# Varying a nanobody against UPF0102 protein FHS65_002294

The target, UPF0102 protein FHS65_002294: MTPTAPDRREGRTRKGRLAHHEGHAAEWTAAVWLMLKGYQILGFRLKTRHGELDILARRGSVLAAVEVKRRATRAAAIEALGPVQHGRLVRAAGAVRKARPGLKGLTLRLDLIALAPGRLPRHIRGLAAETDLDSRYRL

The starting nanobody: EVQLVESGGGLVQPGRSLTLSCAASGFTVSDYEMGWYRQAPGKQRELVAAIGPAGTFYADSVKGRFTISRDNAKNSIYLQMNSLRPEDTALYYCAALDDDGLKDYWGQGTQVTVSS

A model of the two together, with the target as the first chain:
Amino acid sequence: MTPTAPDRREGRTRKGRLAHHEGHAAEWTAAVWLMLKGYQILGFRLKTRHGELDILARRGSVLAAVEVKRRATRAAAIEALGPVQHGRLVRAAGAVRKARPGLKGLTLRLDLIALAPGRLPRHIRGLAAETDLDSRYRL
Amino acid sequence: EVQLVESGGGLVQPGRSLTLSCAASGFTVSDYEMGWYRQAPGKQRELVAAIGPAGTFYADSVKGRFTISRDNAKNSIYLQMNSLRPEDTALYYCAALDDDGLKDYWGQGTQVTVSS
Repeated sequence: MTPTAPDRREGRTRKGRLAHHEGHAAEWTAAVWLMLKGYQILGFRLKTRHGELDILARRGSVLAAVEVKRRATRAAAIEALGPVQHGRLVRAAGAVRKARPGLKGLTLRLDLIALAPGRLPRHIRGLAAETDLDSRYRL
Repeated sequence: EVQLVESGGGLVQPGRSLTLSCAASGFTVSDYEMGWYRQAPGKQRELVAAIGPAGTFYADSVKGRFTISRDNAKNSIYLQMNSLRPEDTALYYCAALDDDGLKDYWGQGTQVTVSS
């Protein structure tokens, strides 16, 4: 089944359904752009003991944990990811990779997709997942 | 220098077809996400169709009527627009996304007018 597990509370055009669709619209947009680039989408809104991941995707040897931010401008969306959230996401993605045997050998990367109305999605790769963040700070 | 040059717009009657072309220079079209956007007067710019290295996407309003394609030898993308309707009237833009350079590239646009 291609879609996420359906909410069997399909009460038609409910108000909560509209709000739910708005939250999913940004993630669906990001997933579409990832698939255009050749990523395989592994999951949405994956819950872990360290928090929730918006999108998990893979391409080649890379396992990308992708956060999606939508704001009035792409710059504001990029600024929305802070250091505390970053650390949580790295731990969450690591837990998923460890729990799934098929992912063990993949290089973990934390990405951001920044969305704004009327603009192309901005995909920022490598926000310091398992890449050497300490190396960057030693400069 | 990256350039995107659109062509193929014009005035047509409802039900007719047009093909828009976007010739790219300064990069290889097959390596990037590219798309067609349109903006009608008084409305926000909207994505119409996109093409990337691994697939295509269409807005619901044009699905089944429009086809995006790529010709690598001519370093160009195209939008075949069939069964045109008055609501398709807009300025159509070709765009390319360069995530590594954190840049977007846009053409100047080509006008499509569907009038009965």

All structures and binding outcomes here are computed predictions, not measurements. Numbering is sequential along each chain, without an antibody scheme.

The target site combines a helix bearing Trp33, Leu36 and Lys37 with an arginine-rich loop and strand spanning Arg119 to Arg125. The binder's CDR1 and CDR2 meet the helix, while its CDR3 aspartates pair with basic side chains. Each trial mutates the best design so far, called the reference, and is compared with it.

## Trial 1: L97V

If the binder takes on L97V, its predicted engagement with the target is enhanced. In CDR3, Leu97 rests against target Trp33, Leu120 and Pro121. Valine gives up Pro121, and binder Ala50 leaves Trp33. The shorter side chain may fit this hydrophobic spot more easily, and it is kept.

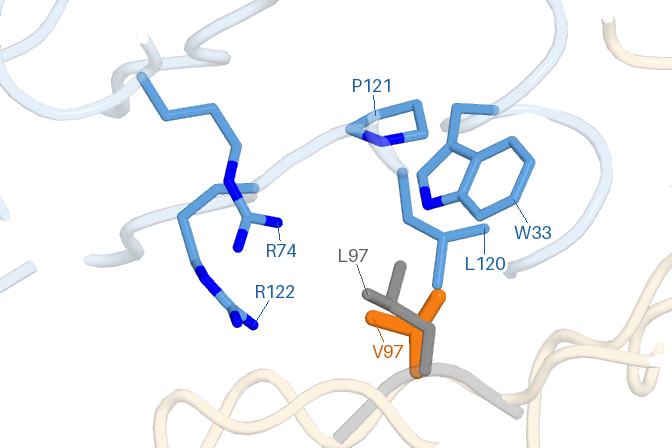
L97V near target Trp33, Leu120 and Pro121, with the old side chain gray, the new one orange and target residues blue. In every panel, a dashed line is a polar contact in that particular model; the discussion ignores those that don't recur across predictions.

## Trial 2: V97Q

Let's talk about V97Q. It is predicted to hurt binding. Glutamine reaches the backbone of target Pro121 but leaves Trp33, and binder Asp99 loses its salt bridges to Lys37 and Arg122. Its length may unsettle CDR3, so valine stays.

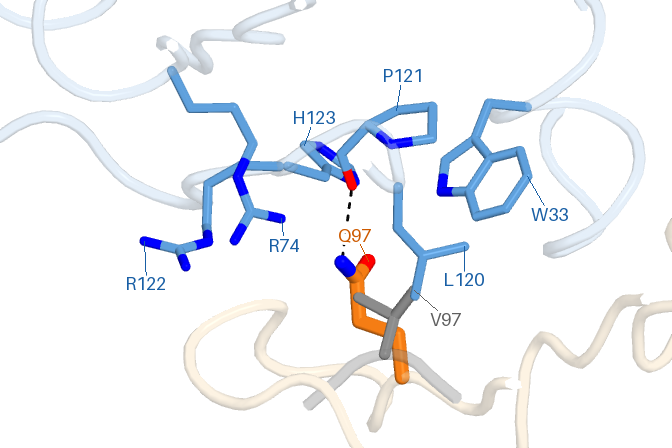
V97Q with target Trp33, Leu120, Pro121 and Arg122.

## Trial 3: G52L and K103P

G52L with K103P is computed to be strongly unfavorable. In the reference, Gly52 of CDR2 grazes target Leu36, and Lys103 of CDR3 grazes Arg122. The variant cannot be placed reliably and is dropped. Leucine's bulk or proline's backbone restriction could be responsible.

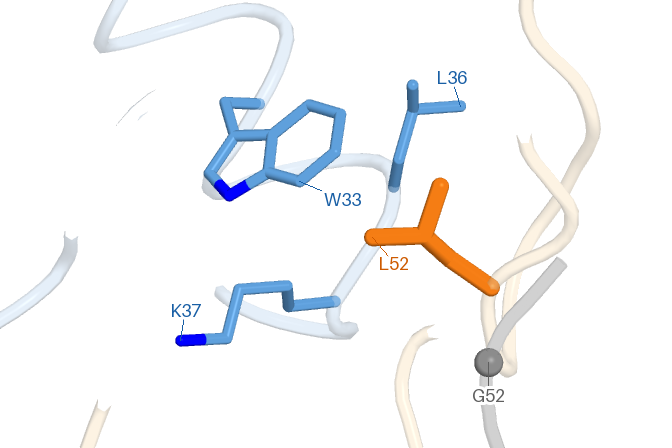
G52L with target Trp33, Leu36 and Lys37.

## Trial 4: A54V and V97L

A54V and V97L together give a much poorer predicted binder than the reference. In CDR2, Val54 keeps the backbone hydrogen bond to target Leu36 and adds contact with Gly38. Leu97, like valine, meets Trp33 and Leu120. Undoing the first mutation may contribute, but the contacts do not explain so large a drop. Neither is kept.

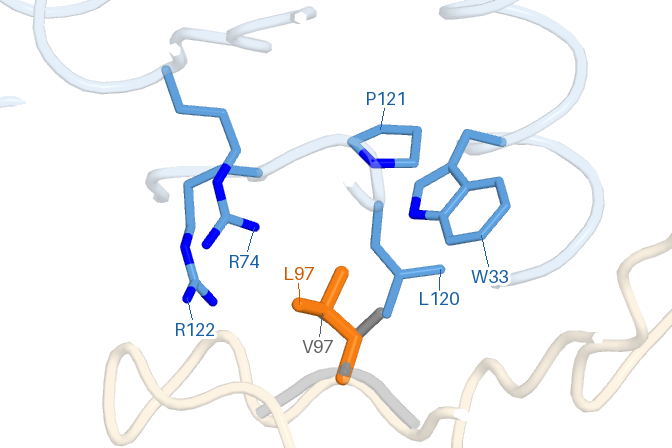
V97L with target Trp33, Leu120 and Pro121.

## Trial 5: E33N and V97D

A note on E33N with V97D: the pair improves predicted affinity. In CDR1, Asn33 keeps glutamate's contacts with target Trp33 and Lys37, adds Leu36 and hydrogen-bonds to the Trp33 backbone. Asp97 trades Leu120 packing for a hydrogen bond to Trp33 and a salt bridge to Lys37. Binder Asp99 swaps Arg122 for Arg125.

Short polar side chains seem to suit this helix face, although neither mutation can be credited alone. Both enter the reference.

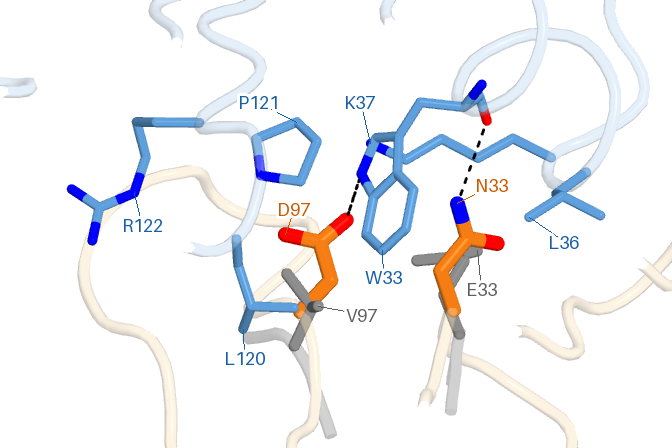
E33N and V97D with target Trp33, Leu36, Lys37 and Leu120.

## Trial 6: G52W and G55Y

With G52W and G55Y, the binder is expected to bind far less avidly. Both CDR2 glycines lightly touch target Leu36, and replacing them leaves no trustworthy pose. The loop may lack room for aromatic rings, so the glycines remain.

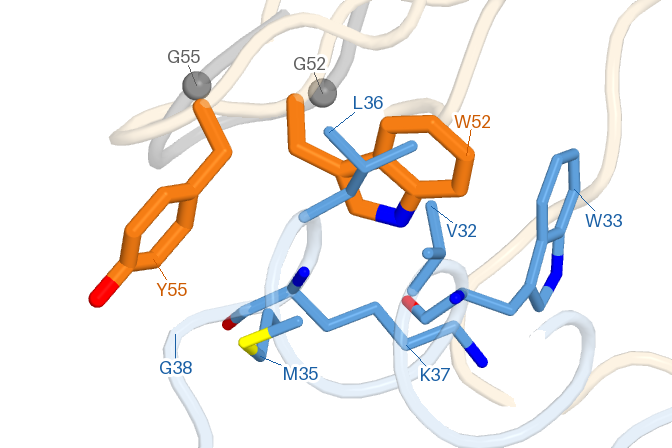
G52W and G55Y, laid onto the earlier design's pose, with target Val32, Trp33, Leu36 and Lys37.

## Trial 7: F57A and Y58V

If the binder takes on F57A and Y58V, its modelled engagement improves. In CDR2, Phe57 lies against target Val32 and Leu36, whereas alanine only skims them and Thr4. Tyr58 has no consistent partner, while valine brushes Thr2. The pose shifts, suggesting that less bulk lets the binder settle differently. The pair is carried forward.

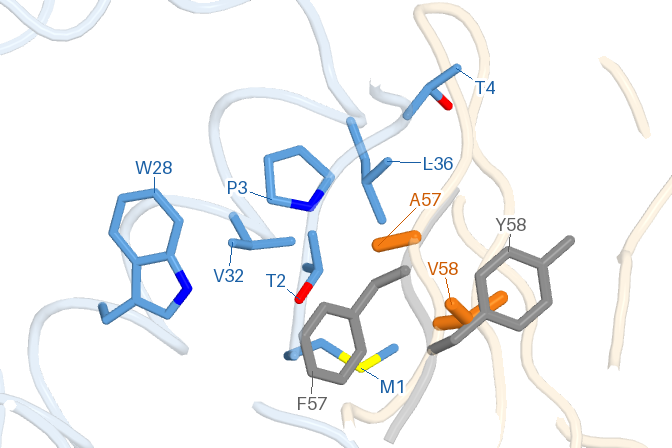
F57A and Y58V with target Thr2, Thr4, Val32 and Leu36.

## Trial 8: G52L

Consider G52L alone. It severely hurts predicted binding. Glycine's light contact with target Leu36 again gives way to an uncertain pose, now without a second mutation. Position 52 probably needs glycine's size or backbone freedom, and the reference stands.

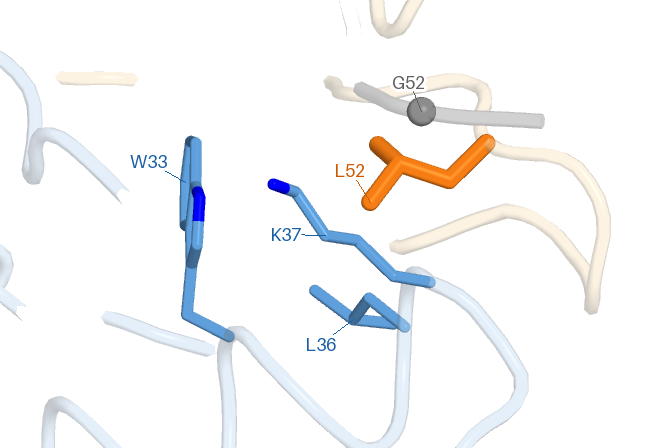
G52L beside target Trp33, Leu36 and Lys37.

## Trial 9: G101Q

Against this target, G101Q is computed to be favorable. In CDR3, Gly101 makes a backbone hydrogen bond to target Arg122, while glutamine has no lasting contact. However, binder Leu102 now packs against Arg122, and Trp106 against Leu120, so the benefit may be indirect. Gln101 joins the reference.

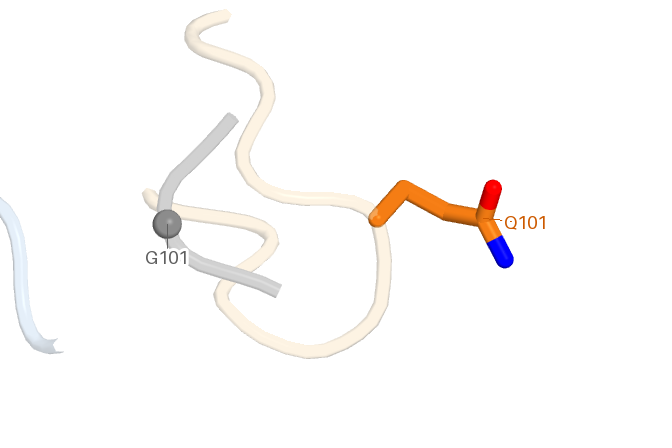
G101Q, with the old binder laid onto the new pose and no target residue close enough to draw.

## Trial 10: I51W

I51W makes a poorer predicted binder and is discarded. Either CDR2 residue only grazes target Leu36, but hydrogen bonds disappear from binder Tyr37 to Leu120 and from Asp99 to Arg125. The large ring may disturb the interface from a distance.

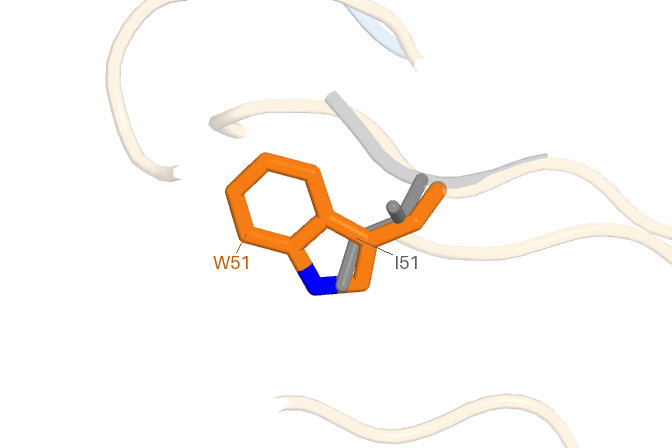
I51W, with no target residue close enough to draw.

## Trial 11: A54V

As for A54V, it leaves predicted affinity about as is. The backbone bond to target Leu36 persists, and added packing against Lys37 and Gly38 brings no clear benefit, so alanine stays. This hints that V97L, or the combination, drives the loss in trial 4, though the reference has since changed.

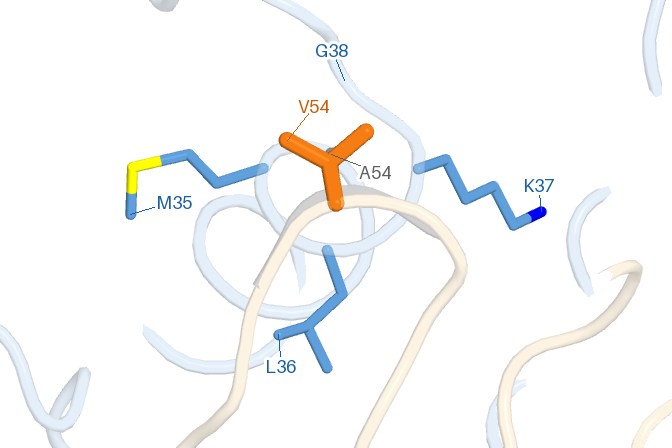
A54V with target Leu36, Lys37 and Gly38.

## Trial 12: K103R

With K103R, the binder is expected to bind much as before. Both side chains are positive, and both residues only brush target Arg122. Binder Asp99 loses its backbone hydrogen bond to Arg125 without evident cost. Lysine is retained.

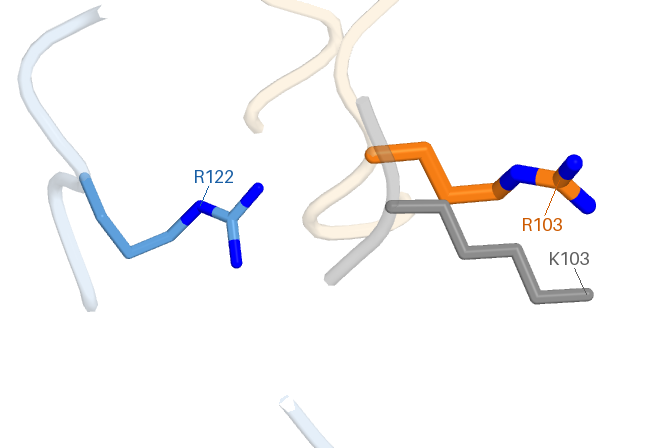
K103R with target Arg122.

## Trial 13: A96I

If the binder takes on A96I, its predicted engagement is preserved. This CDR3 position has marginal contact with target Leu120 either way, so the extra hydrophobic surface apparently goes unused. The reference is unchanged.

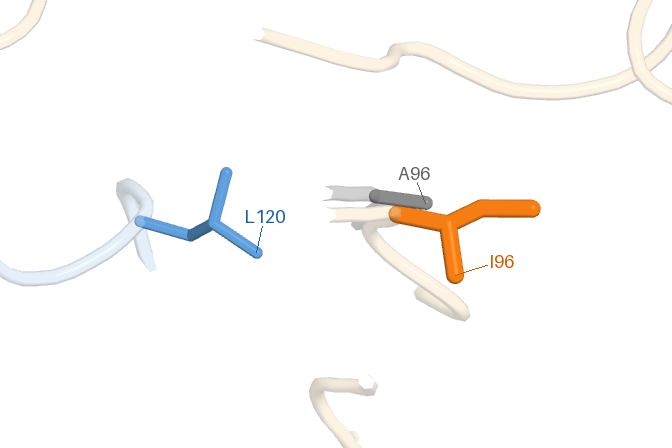
A96I with target Leu120.

## Trial 14: D97W

Let's turn to D97W. It is predicted to hurt binding greatly. Tryptophan packs against target Trp33, Leu36 and Leu120 but lacks aspartate's hydrogen bond. The pose shifts, bringing binder Leu47 and Ala59 onto target Trp28, while binder Asn33 loses Trp33 and Lys37. The ring seems too large for the existing arrangement, and Asp97 stays.

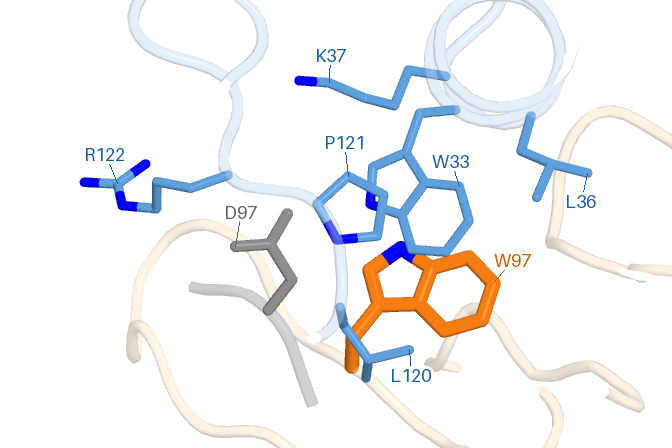
D97W with target Trp33, Leu36, Lys37 and Leu120.

## Trial 15: P53A

P53A gives a binder predicted to be on par with the reference. In CDR2, proline skims target Leu36 and Lys37. Alanine, which has the amide hydrogen that proline lacks, forms a backbone bond with Leu36. Binder Asp99 loses its backbone bond to Arg125, perhaps offsetting this. The mutation is not adopted.

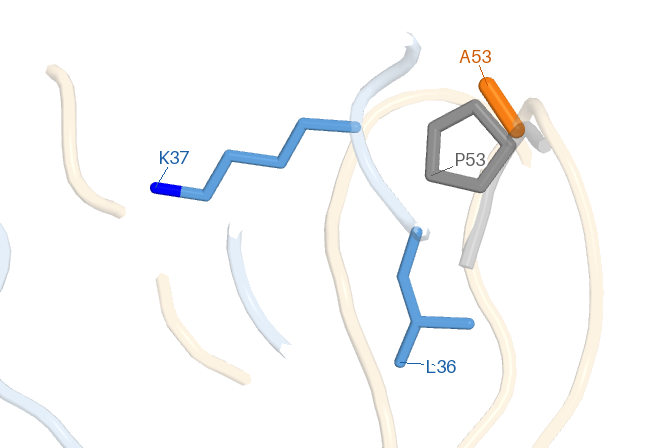
P53A with target Leu36 and Lys37.

## Trial 16: K103I

A note on K103I: computed affinity stays about the same. Isoleucine, like lysine, scarcely meets target Arg122, suggesting that charge matters little here. The reference keeps lysine.

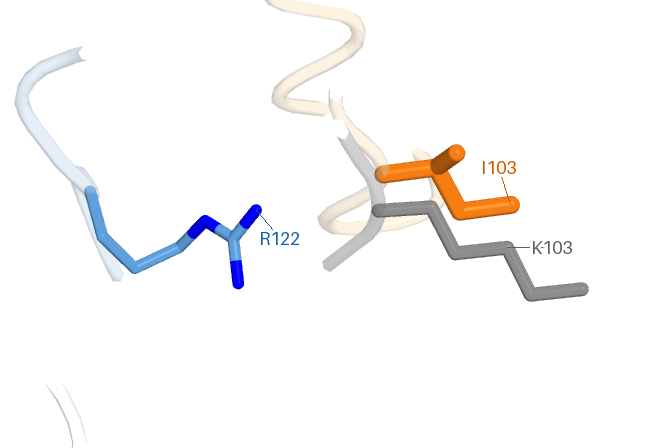
K103I with target Arg122.

## Trial 17: P53S

With P53S, the binder is expected to bind about as avidly as before. Serine also replaces proline's light contacts with a backbone bond to target Leu36. The pose shifts, however, and binder Tyr37, Leu47 and Asp60 lose interactions with Leu120, Met1 and Thr2, respectively. Gain and losses may cancel, and proline remains.

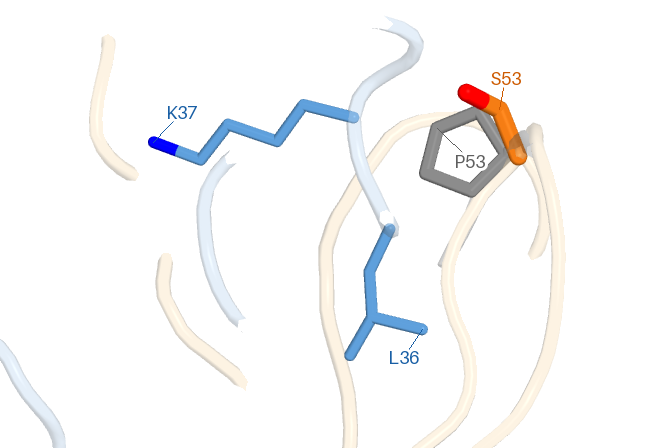
P53S with target Leu36 and Lys37, the old binder laid onto the new pose.

## Trial 18: D97S

D97S has essentially no effect on predicted binding. Serine gives up the hydrogen bond and close packing with target Trp33, while binder Asp99 gains contacts with His123. Compactness may therefore matter more than charge at position 97. Aspartate is retained.

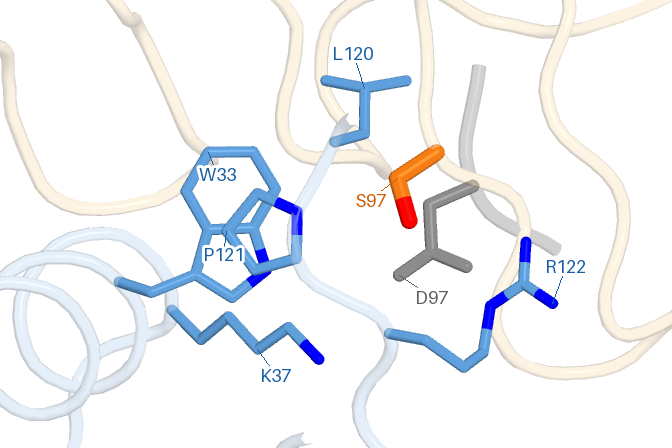
D97S with target Trp33, Leu120 and Pro121.

## The resulting design

The best design carries E33N, F57A, Y58V, L97D and G101Q: EVQLVESGGGLVQPGRSLTLSCAASGFTVSDYNMGWYRQAPGKQRELVAAIGPAGTAVADSVKGRFTISRDNAKNSIYLQMNSLRPEDTALYYCAADDDDQLKDYWGQGTQVTVSS

It is predicted to bind far better than the start, and its interface is modelled with confidence.

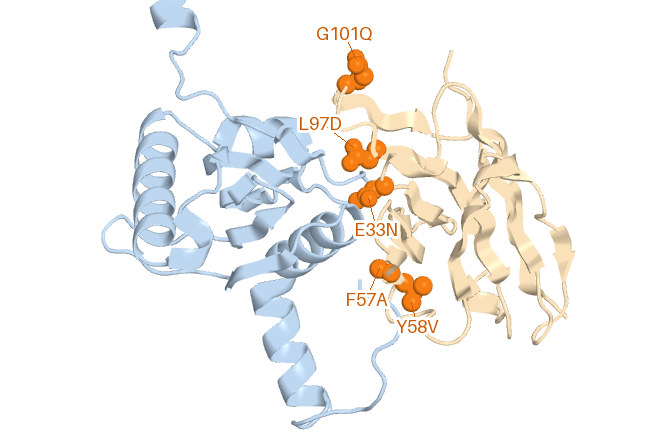
The final complex, with the target pale blue, the binder pale orange and side chains that differ from the start as orange spheres.

## What this target wants from a binder

At the target helix, the predictions favor compact binder residues. Asn33, introduced together with Asp97, lies against Trp33, Leu36 and Lys37, and serine serves about as well as aspartate at 97. Position 54 holds Leu36 through its backbone and accepts alanine or valine. The smaller Ala57 and Val58 pair is preferred to the aromatics, with binder Thr56, Val58 and Asp60 hydrogen-bonding to the target's N-terminal segment in the final model.

Along the basic surface, the favored design combines acidic and hydrophobic side chains. Binder Asp99 pairs with Lys37 and Arg125, Asp100 with Arg125, and Asp104 with Arg74, Arg119 and Arg122. Binder Tyr37, Ala95 and Trp106 surround Leu120, while Leu102 covers Arg122 and Ile124. These roles come from the structure, as no trial mutates them.

The predictions favor keeping Gly52 and avoiding tryptophan at 51 and long or bulky residues at 97. The single mutations tried at 53, 54, 96 and 103 bring no clear gain, even when they add contacts.